A leucine lodged in a loop of prolines and glycines marks one edge of this site on the target, a histidine kinase/HSP90-like ATPase domain-containing protein. Nearby helices mix nonpolar surface with acidic residues and arginines. The binder is an 84-residue minibinder that meets the site mainly through its first and third helices. All structures and binding effects here come from computation, not measurement.

Target sequence: MREVPSLQIELDGRPGSVRAARVATGGFLRELADRGEGRLSAGTRGDVELVVSELVGNACLHAPGPCRLSVVVTPGVTVDVAVEDTSPQLLRAPPRPGPPGLGLAVVTALGRGLHVLRTSTGKVVATTLPDR

Starting binder: NNFTIILRFRMLRTIRILEDLLKNSPNLSDDDIEELERLLQAVRDAIGGSDEEYEAAKNALFDKIDELYDAALEGDDDRFFRRR

Computed backbone of the complex, before any changes:
């Protein structure tokens, strides 16, 4: 059984976390594309980078503290993106309308679903993008 | 060439989605909206260009989005600490 390509990044949730997550994801996807693992077109990579920025930004703003980004590529099929935060306040309404980016609307428009799973320490917010 | 443009078609849809979302963005200043619209147009204009031109335009757009998050996080840094 072969492990699928994946990236995990621990983020402290402070300024710089969103850019660090996006840039690391871009590098990871480019390296996979250069190795011929999956399609990972420039358009697909761009969409994944946008989703990463919005998901990490949302976690940092609404669940202050550390978070973990996971990107899992099933070559030629999907790219799965998940952010796990450490928020004990799963139902906390944001004090202001969405983040200063374009918000989770981007994630739902580009991805296939928005999945939220409660964990013992917080939650995971995830989506899936096609790799095609 | 036509192959390069076909691989970038997904970004045209993404640009349209982002343009539509900017029409109702109450948390963005007028100056930020204007800059984002300009950056989106630059990506659109670069789709038929070289890989270098396309990547530069795309990265400028994404860097602006990241900067907006960084600015918001800097203003909200106190949320990680109680002051008492």
């Amino acid at each position: 059984m072969r492990e699928v390509p994946s990236l995990q990044i621990e983020l402290d949730g402070r300024p710089g976390s969103v850019r660090a997550a996006r840039v690391a994801t871009g590098g990871f996807l480019r390296e996979l594309a250069d190795r011929g693992e999956g399609r990972l077109s420039a358009g697909t990579r761009g969409d994944v980078e946008l989703v990463v920025s919005e998901l990490v930004g949302n976690a940092c703003l609404h669940a202050p503290g550390p978070c973990r980004l996971s990107v899992v590529v099933t070559p030629g099929v999907t790219v799965d993106v998940a952010v796990e935060d450490t928020s004990p306040q799963l139902l906390r309404a944001p004090p202001r309308p969405g983040p200063p980016g374009l918000g989770l609307a981007v994630v739902t428009a580009l991805g296939r679903g928005l999945h939220v799973l409660r964990t013992s320490t917080g939650k995971v917010v995830a989506t899936t993008l096609p790799d095609r | 060439n036509n192959f390069t443009i076909i691989l970038r078609f997904r970004m045209l849809r993404t640009i349209r989605i982002l343009e539509d979302l900017l029409k109702n963005s109450p948390n963005l200043s007028d100056d930020d909206i204007e800059e984002l619209e300009r950056l989106l147009q630059a990506v659109r204009d670069a789709i038929g260009g070289s890989d270098e031109e396309y990547e530069a335009a795309k990265n400028a757009l994404f860097d602006k989005i990241d900067e907006l998050y960084d600015a918001a996080l800097e203003g909200d840094d106190d949320r990680f600490f109680r002051r008492r």

Each step makes substitutions in the current lead, the best binder so far, and is judged against it.

Is the interaction with the target likely to be reinforced by changing leucine 28 to tryptophan? This binder loop residue only grazes target Pro100.

Prediction: No, likely left as is. Tryptophan lies along target Pro99 through Leu102 and hydrogen-bonds to the Pro99 backbone, but the added contact brings no evident benefit and the substitution is dropped.

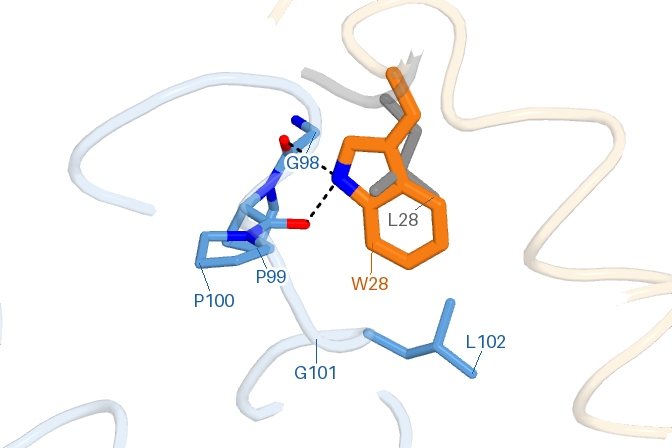
Leucine 28 to tryptophan beside target Gly98 through Leu102, with the old side chain gray, the new one orange and target residues blue. In every panel, a dashed line is a polar contact in that particular model; a bond that most other predictions lack is treated as absent in the text.

Does changing leucine 73 to valine disrupt the binder's association with the target? This third-helix leucine rests against target Pro15, Cys60 and Leu61.

Prediction: No, association is unaffected. Valine reaches the same residues, so a shorter nonpolar side chain seems sufficient. The current lead keeps leucine.

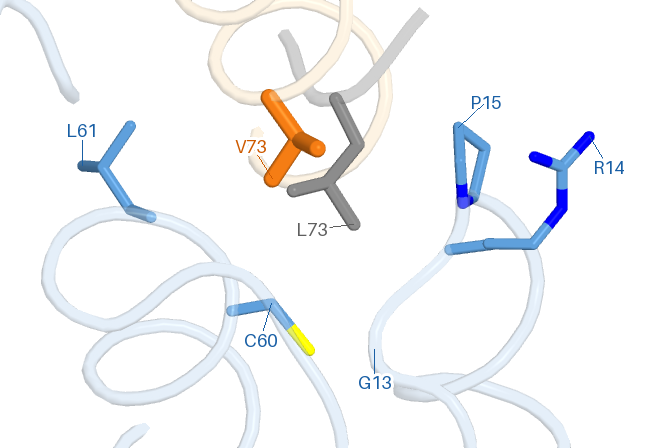
Leucine 73 to valine, with target Pro15, Cys60 and Leu61.

Gain, loss or no change from aspartate 70 to methionine? In the third helix, the aspartate touches target Pro15 and hydrogen-bonds to the Gly16 backbone.

Prediction: No change. Methionine keeps the Pro15 contact without the hydrogen bond. Elsewhere, binder Arg10 gains hydrogen bonds to the target backbone, and binder Asp66 trades its bond to target Ser53 for a salt bridge with Arg19. These shifts may cancel, and aspartate stays.

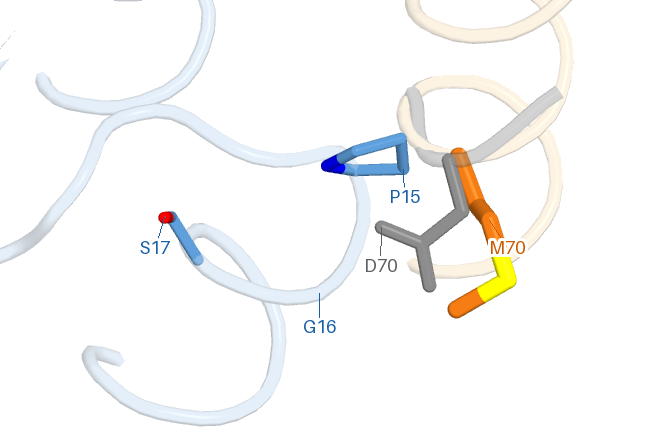
Aspartate 70 to methionine, with target Pro15, Gly16 and Ser17.

Is the interaction likely to be reinforced by changing phenylalanine 80 to leucine? The ring, in the binder's tail, just brushes target Arg14.

Prediction: No, likely left as is. Leucine finds no lasting partner, and the ring probably contributes little. The starting binder remains the current lead.

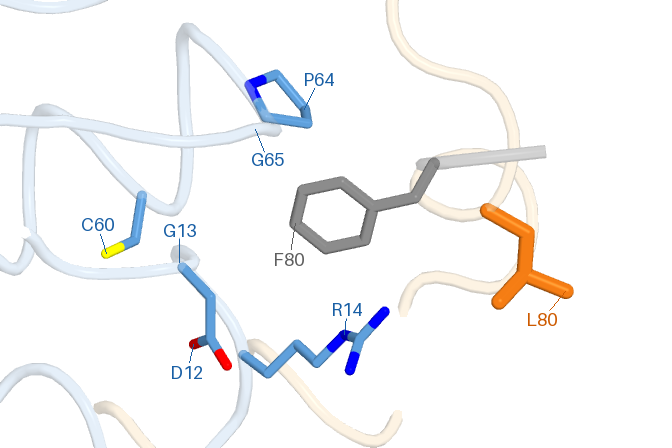
Phenylalanine 80 to leucine, with target Arg14, Cys60 and Pro64.

Does changing phenylalanine 62 to leucine disrupt association? This third-helix ring sits against target Arg22, Gly46, Glu49 and Leu50.

Prediction: No, association is promoted. Leucine retains all but Gly46. Binder Arg13 loses its hydrogen bond to the target Ala109 backbone, so extra contact is not the explanation. A smaller aliphatic side chain may simply fit this helical surface better. Leu62 joins the current lead.

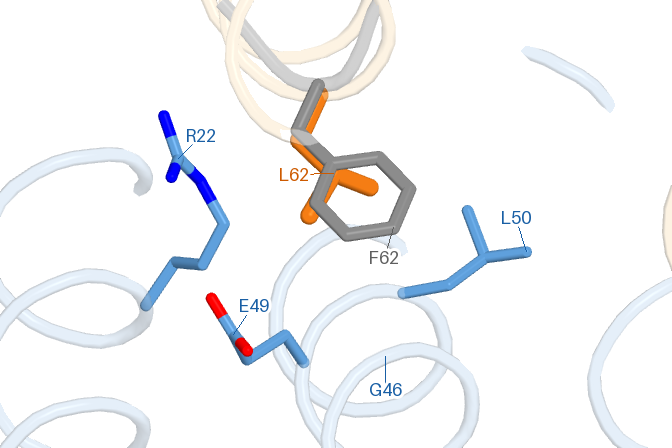
Phenylalanine 62 to leucine, with target Arg22, Gly46, Glu49 and Leu50.

Gain, loss or no change from arginine 13 to asparagine together with isoleucine 65 to alanine? Binder Arg13, in the first helix, now has no stable target contact, while Ile65, in the third, lightly touches target Leu50, Ser53 and Glu54.

Prediction: Loss, and a large one. The binder can no longer be placed reliably on the target, and the pair is discarded. Alanine may leave a cavity and asparagine may weaken its helix, but their effects cannot be separated.

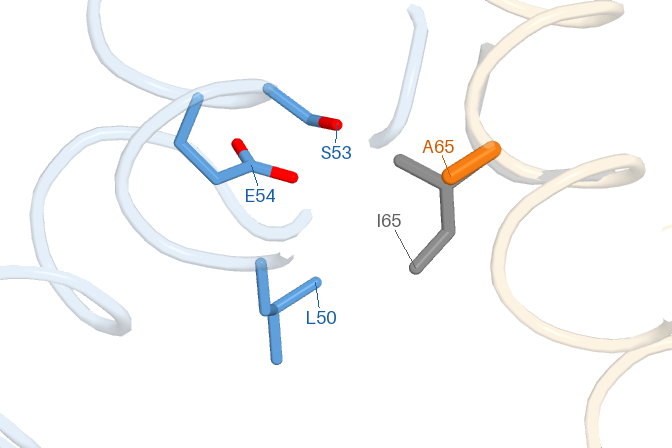
Isoleucine 65 to alanine, with target Leu50, Ser53 and Glu54.

Is the interaction likely to be reinforced by changing arginine 79 to isoleucine? This tail arginine touches target Leu61 and hydrogen-bonds to its backbone, but also lies against the similarly charged target Arg96.

Prediction: No, likely left as is. Isoleucine makes no persistent contact, so relief from repulsion may offset the lost bond. Arginine stays.

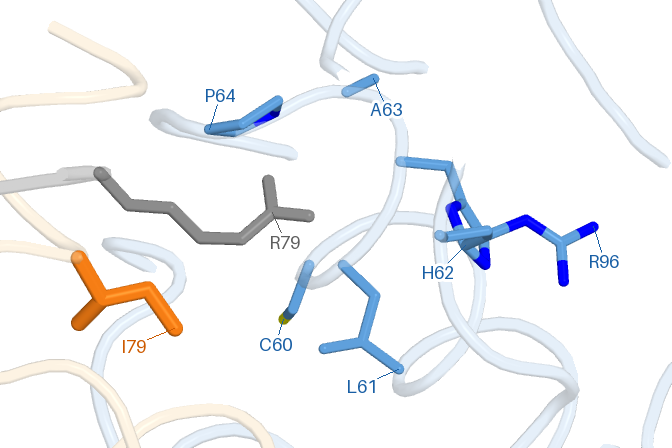
Arginine 79 to isoleucine, with target Leu61, Pro64 and Arg96.

Does changing alanine 72 to isoleucine along with leucine 73 to alanine disrupt association? In the third helix, Ala72 meets target Pro100, and Leu73 covers target Pro15, Cys60 and Leu61.

Prediction: Yes, association is disrupted. Ile72 adds target Leu61 and Pro99, but Ala73 only skims Leu61, and binder Asn27 and Tyr69 part from target Gly98 and Val18, respectively. Alanine may be too small where valine suffices, or isoleucine may crowd the target loop. Neither is kept.

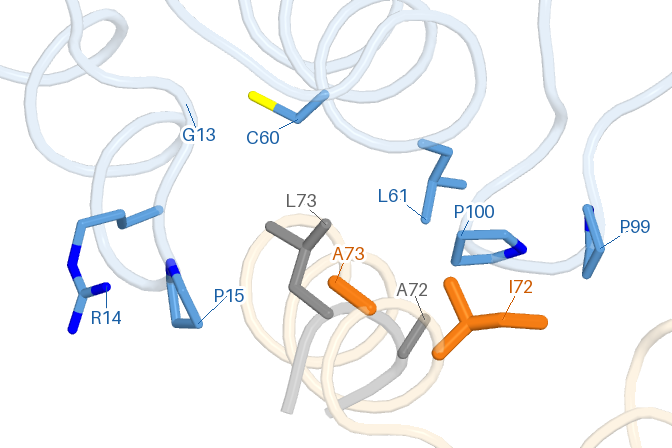
Alanine 72 to isoleucine and leucine 73 to alanine, with target Pro15, Cys60, Leu61, Pro99 and Pro100.

Gain, loss or no change from phenylalanine 80 to leucine, now in the binder carrying Leu62? Here the tail ring has no consistent contact with the target.

Prediction: No change. Leucine has none either, which suggests that this position lies outside the working interface. The current lead stands.

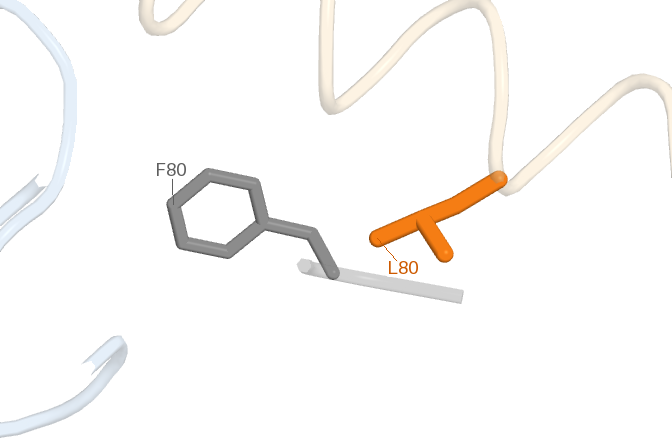
Phenylalanine 80 to leucine, with the old binder overlaid on the new pose and no target residue near enough to draw.

Is the interaction likely to be reinforced by changing arginine 13 to isoleucine and leucine 28 to glutamate? Arg13 has no regular target partner, and Leu28 now leans on target Pro100.

Prediction: No, likely undermined, and severely. Ile13 stays unengaged and Glu28 still meets Pro100, but binder Asn27 loses its hold on target Gly98. A charge may suit this nonpolar loop poorly, or Arg13, also replaced in the earlier large loss, may matter in a way its contacts do not show. Both substitutions are dropped.

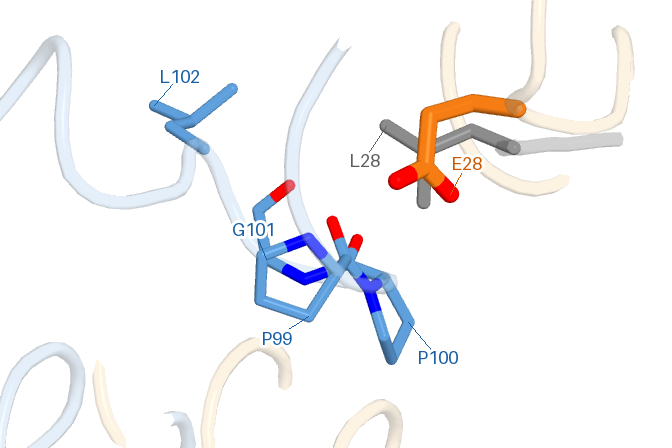
Leucine 28 to glutamate, with target Pro99 through Leu102.

Does changing leucine 62 to arginine along with aspartate 78 to glutamate disrupt association? Leu62 nestles among target Arg22, Glu49 and Leu50, while Asp78, in the tail, has no settled contact.

Prediction: Yes, association is greatly disrupted. No trustworthy bound arrangement emerges, and the pair is discarded. A plausible cause is a long, positive side chain forced beside target Arg22 and Leu50, although this step does not isolate it.

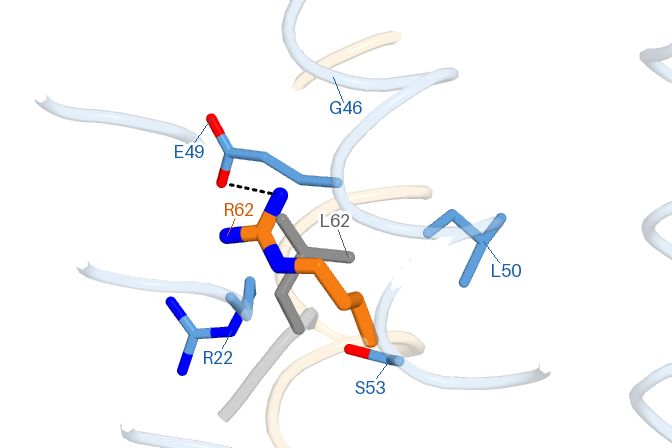
Leucine 62 to arginine, with target Arg22, Glu49 and Leu50.

Gain, loss or no change from serine 25 to leucine with aspartate 63 to glutamine? The loop serine grazes target Leu102, and the third-helix aspartate forms salt bridges with target Arg19 and Arg22.

Prediction: Loss. Leu25 settles against Leu102, but neutral Gln63 hardly reaches the arginines, and binder Asp66 loses target Val18 and Ser53. The forfeited charge pairing probably outweighs the new nonpolar contact. Neither substitution is kept.

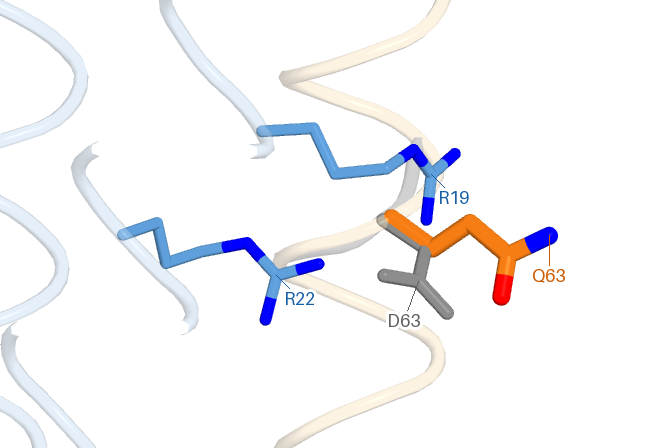
Aspartate 63 to glutamine, with target Arg19 and Arg22.

Is the interaction likely to be reinforced by changing isoleucine 17 to arginine and tyrosine 69 to arginine? Ile17, in the first helix, touches target Ala109. Tyr69, in the third, lies among target Val18, Gly57, Leu61, Pro100 and Gly101 and hydrogen-bonds to Glu54.

Prediction: No, likely undermined by a wide margin. The binder's placement becomes uncertain, and the current lead stands. Both substitutions put charge on largely nonpolar surface, so either could be responsible.

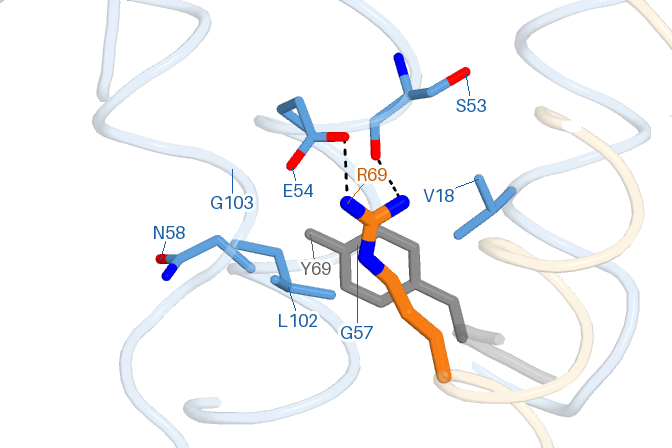
Tyrosine 69 to arginine, with target Val18, Glu54 and Gly57.

Does changing leucine 7 to glutamine along with arginine 10 to proline disrupt association? Both sit early in the first helix. Leu7 touches target Ser41 and shares a backbone hydrogen bond with Gly43. Arg10 forms a salt bridge with target Asp47 and hydrogen bonds with Thr44 and the Pro130 backbone, close to target Arg132.

Prediction: No, association is promoted. Gln7 preserves the leucine's contacts, while Pro10 merely brushes Gly43, and binder Ala72 gains target Leu61. The contacts do not readily explain the benefit, though less repulsion from Arg132 may help. Both substitutions enter the current lead.

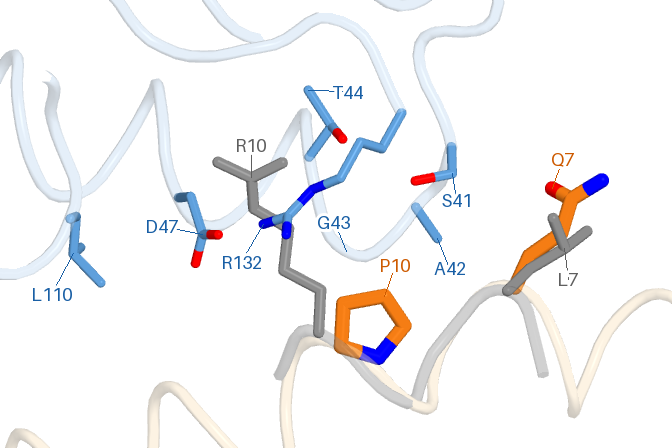
Leucine 7 to glutamine and arginine 10 to proline, with target Ser41, Gly43, Asp47 and Arg132.

Gain, loss or no change from asparagine 59 to aspartate with aspartate 78 to glutamate? Asn59, in the third helix, skims target Arg22 and Glu49, and Asp78 has no fixed partner.

Prediction: No change. Asp59 forms a salt bridge with Arg22 but sits near the negative Glu49, so attraction and repulsion may balance. Glu78 remains unengaged, and its apparent harmlessness points toward binder Arg62 as the cause of their earlier joint loss. The pair is not adopted.

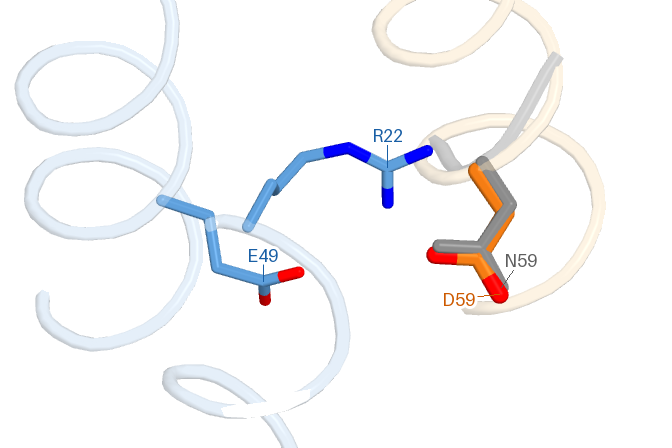
Asparagine 59 to aspartate, with target Arg22 and Glu49.

Is the interaction likely to be reinforced by changing leucine 21 to valine and leucine 62 to histidine? Leu21, in the first helix, rests on target Ala105 and Val106, and Leu62 on target Arg22, Glu49 and Leu50.

Prediction: No, likely undermined. Val21 trades Ala105 for target Leu102, His62 loses Glu49, and binder Gln7 and Met11 lose contacts too. A shorter side chain at 21 or a polar ring at 62 may unseat the helices. Both leucines stay.

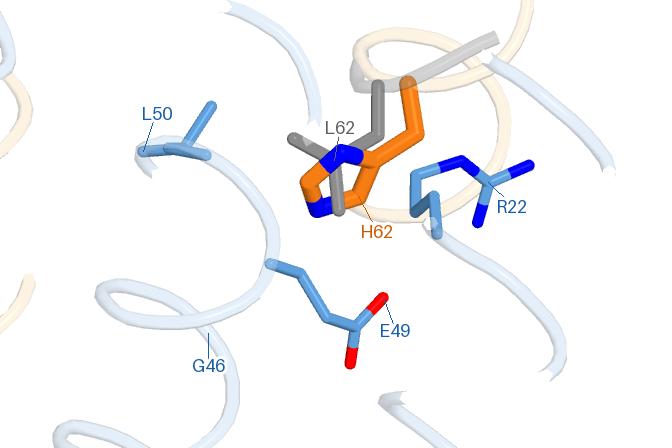
Leucine 62 to histidine, with target Arg22, Gly46, Glu49 and Leu50.

The best design overall carries leucine 7 to glutamine, arginine 10 to proline and phenylalanine 62 to leucine. It is predicted to bind far better than the starting binder, with a confidently modelled interface.

Final binder: NNFTIIQRFPMLRTIRILEDLLKNSPNLSDDDIEELERLLQAVRDAIGGSDEEYEAAKNALLDKIDELYDAALEGDDDRFFRRR

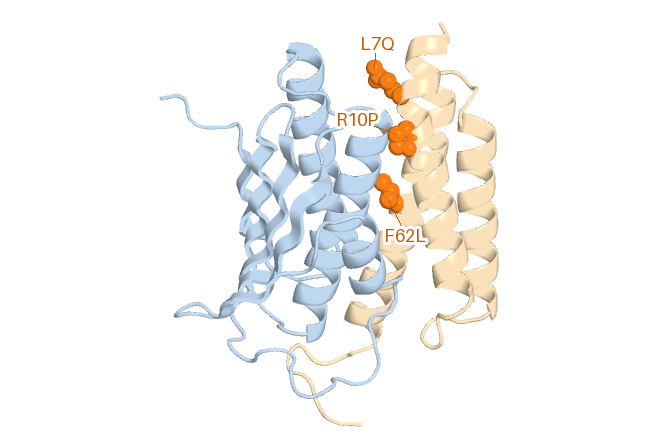
The whole final complex, with the target pale blue, the binder pale orange and side chains that differ from the start as orange spheres.

For this target, the predictions favor a third helix that combines nonpolar fit with well-placed acids. Binder position 62 does best with leucine against target Leu50, and binder Asp63 and Asp66 face target Arg19 and Arg22. Binder Tyr69 supplies a ring and a hydrogen bond to target Glu54, while leucine or valine at 73 covers target Pro15, Cys60 and Leu61. In the first helix, binder Leu18, Leu21 and Leu22 meet the patch around target Leu102 and Val106, binder Thr14 bonds to target Asp47, and binder Gln7 and Pro10 are favored as a pair. Substitutions in the tail offer little.

The warnings all come from paired substitutions and are therefore tentative. In the binder, the predictions favor avoiding charge at 17, 28, 62 and 69, histidine at 62, smaller side chains at 21 and 65, alanine at 73 beside a bulkier 72, and the removal of Arg13 or Asp63.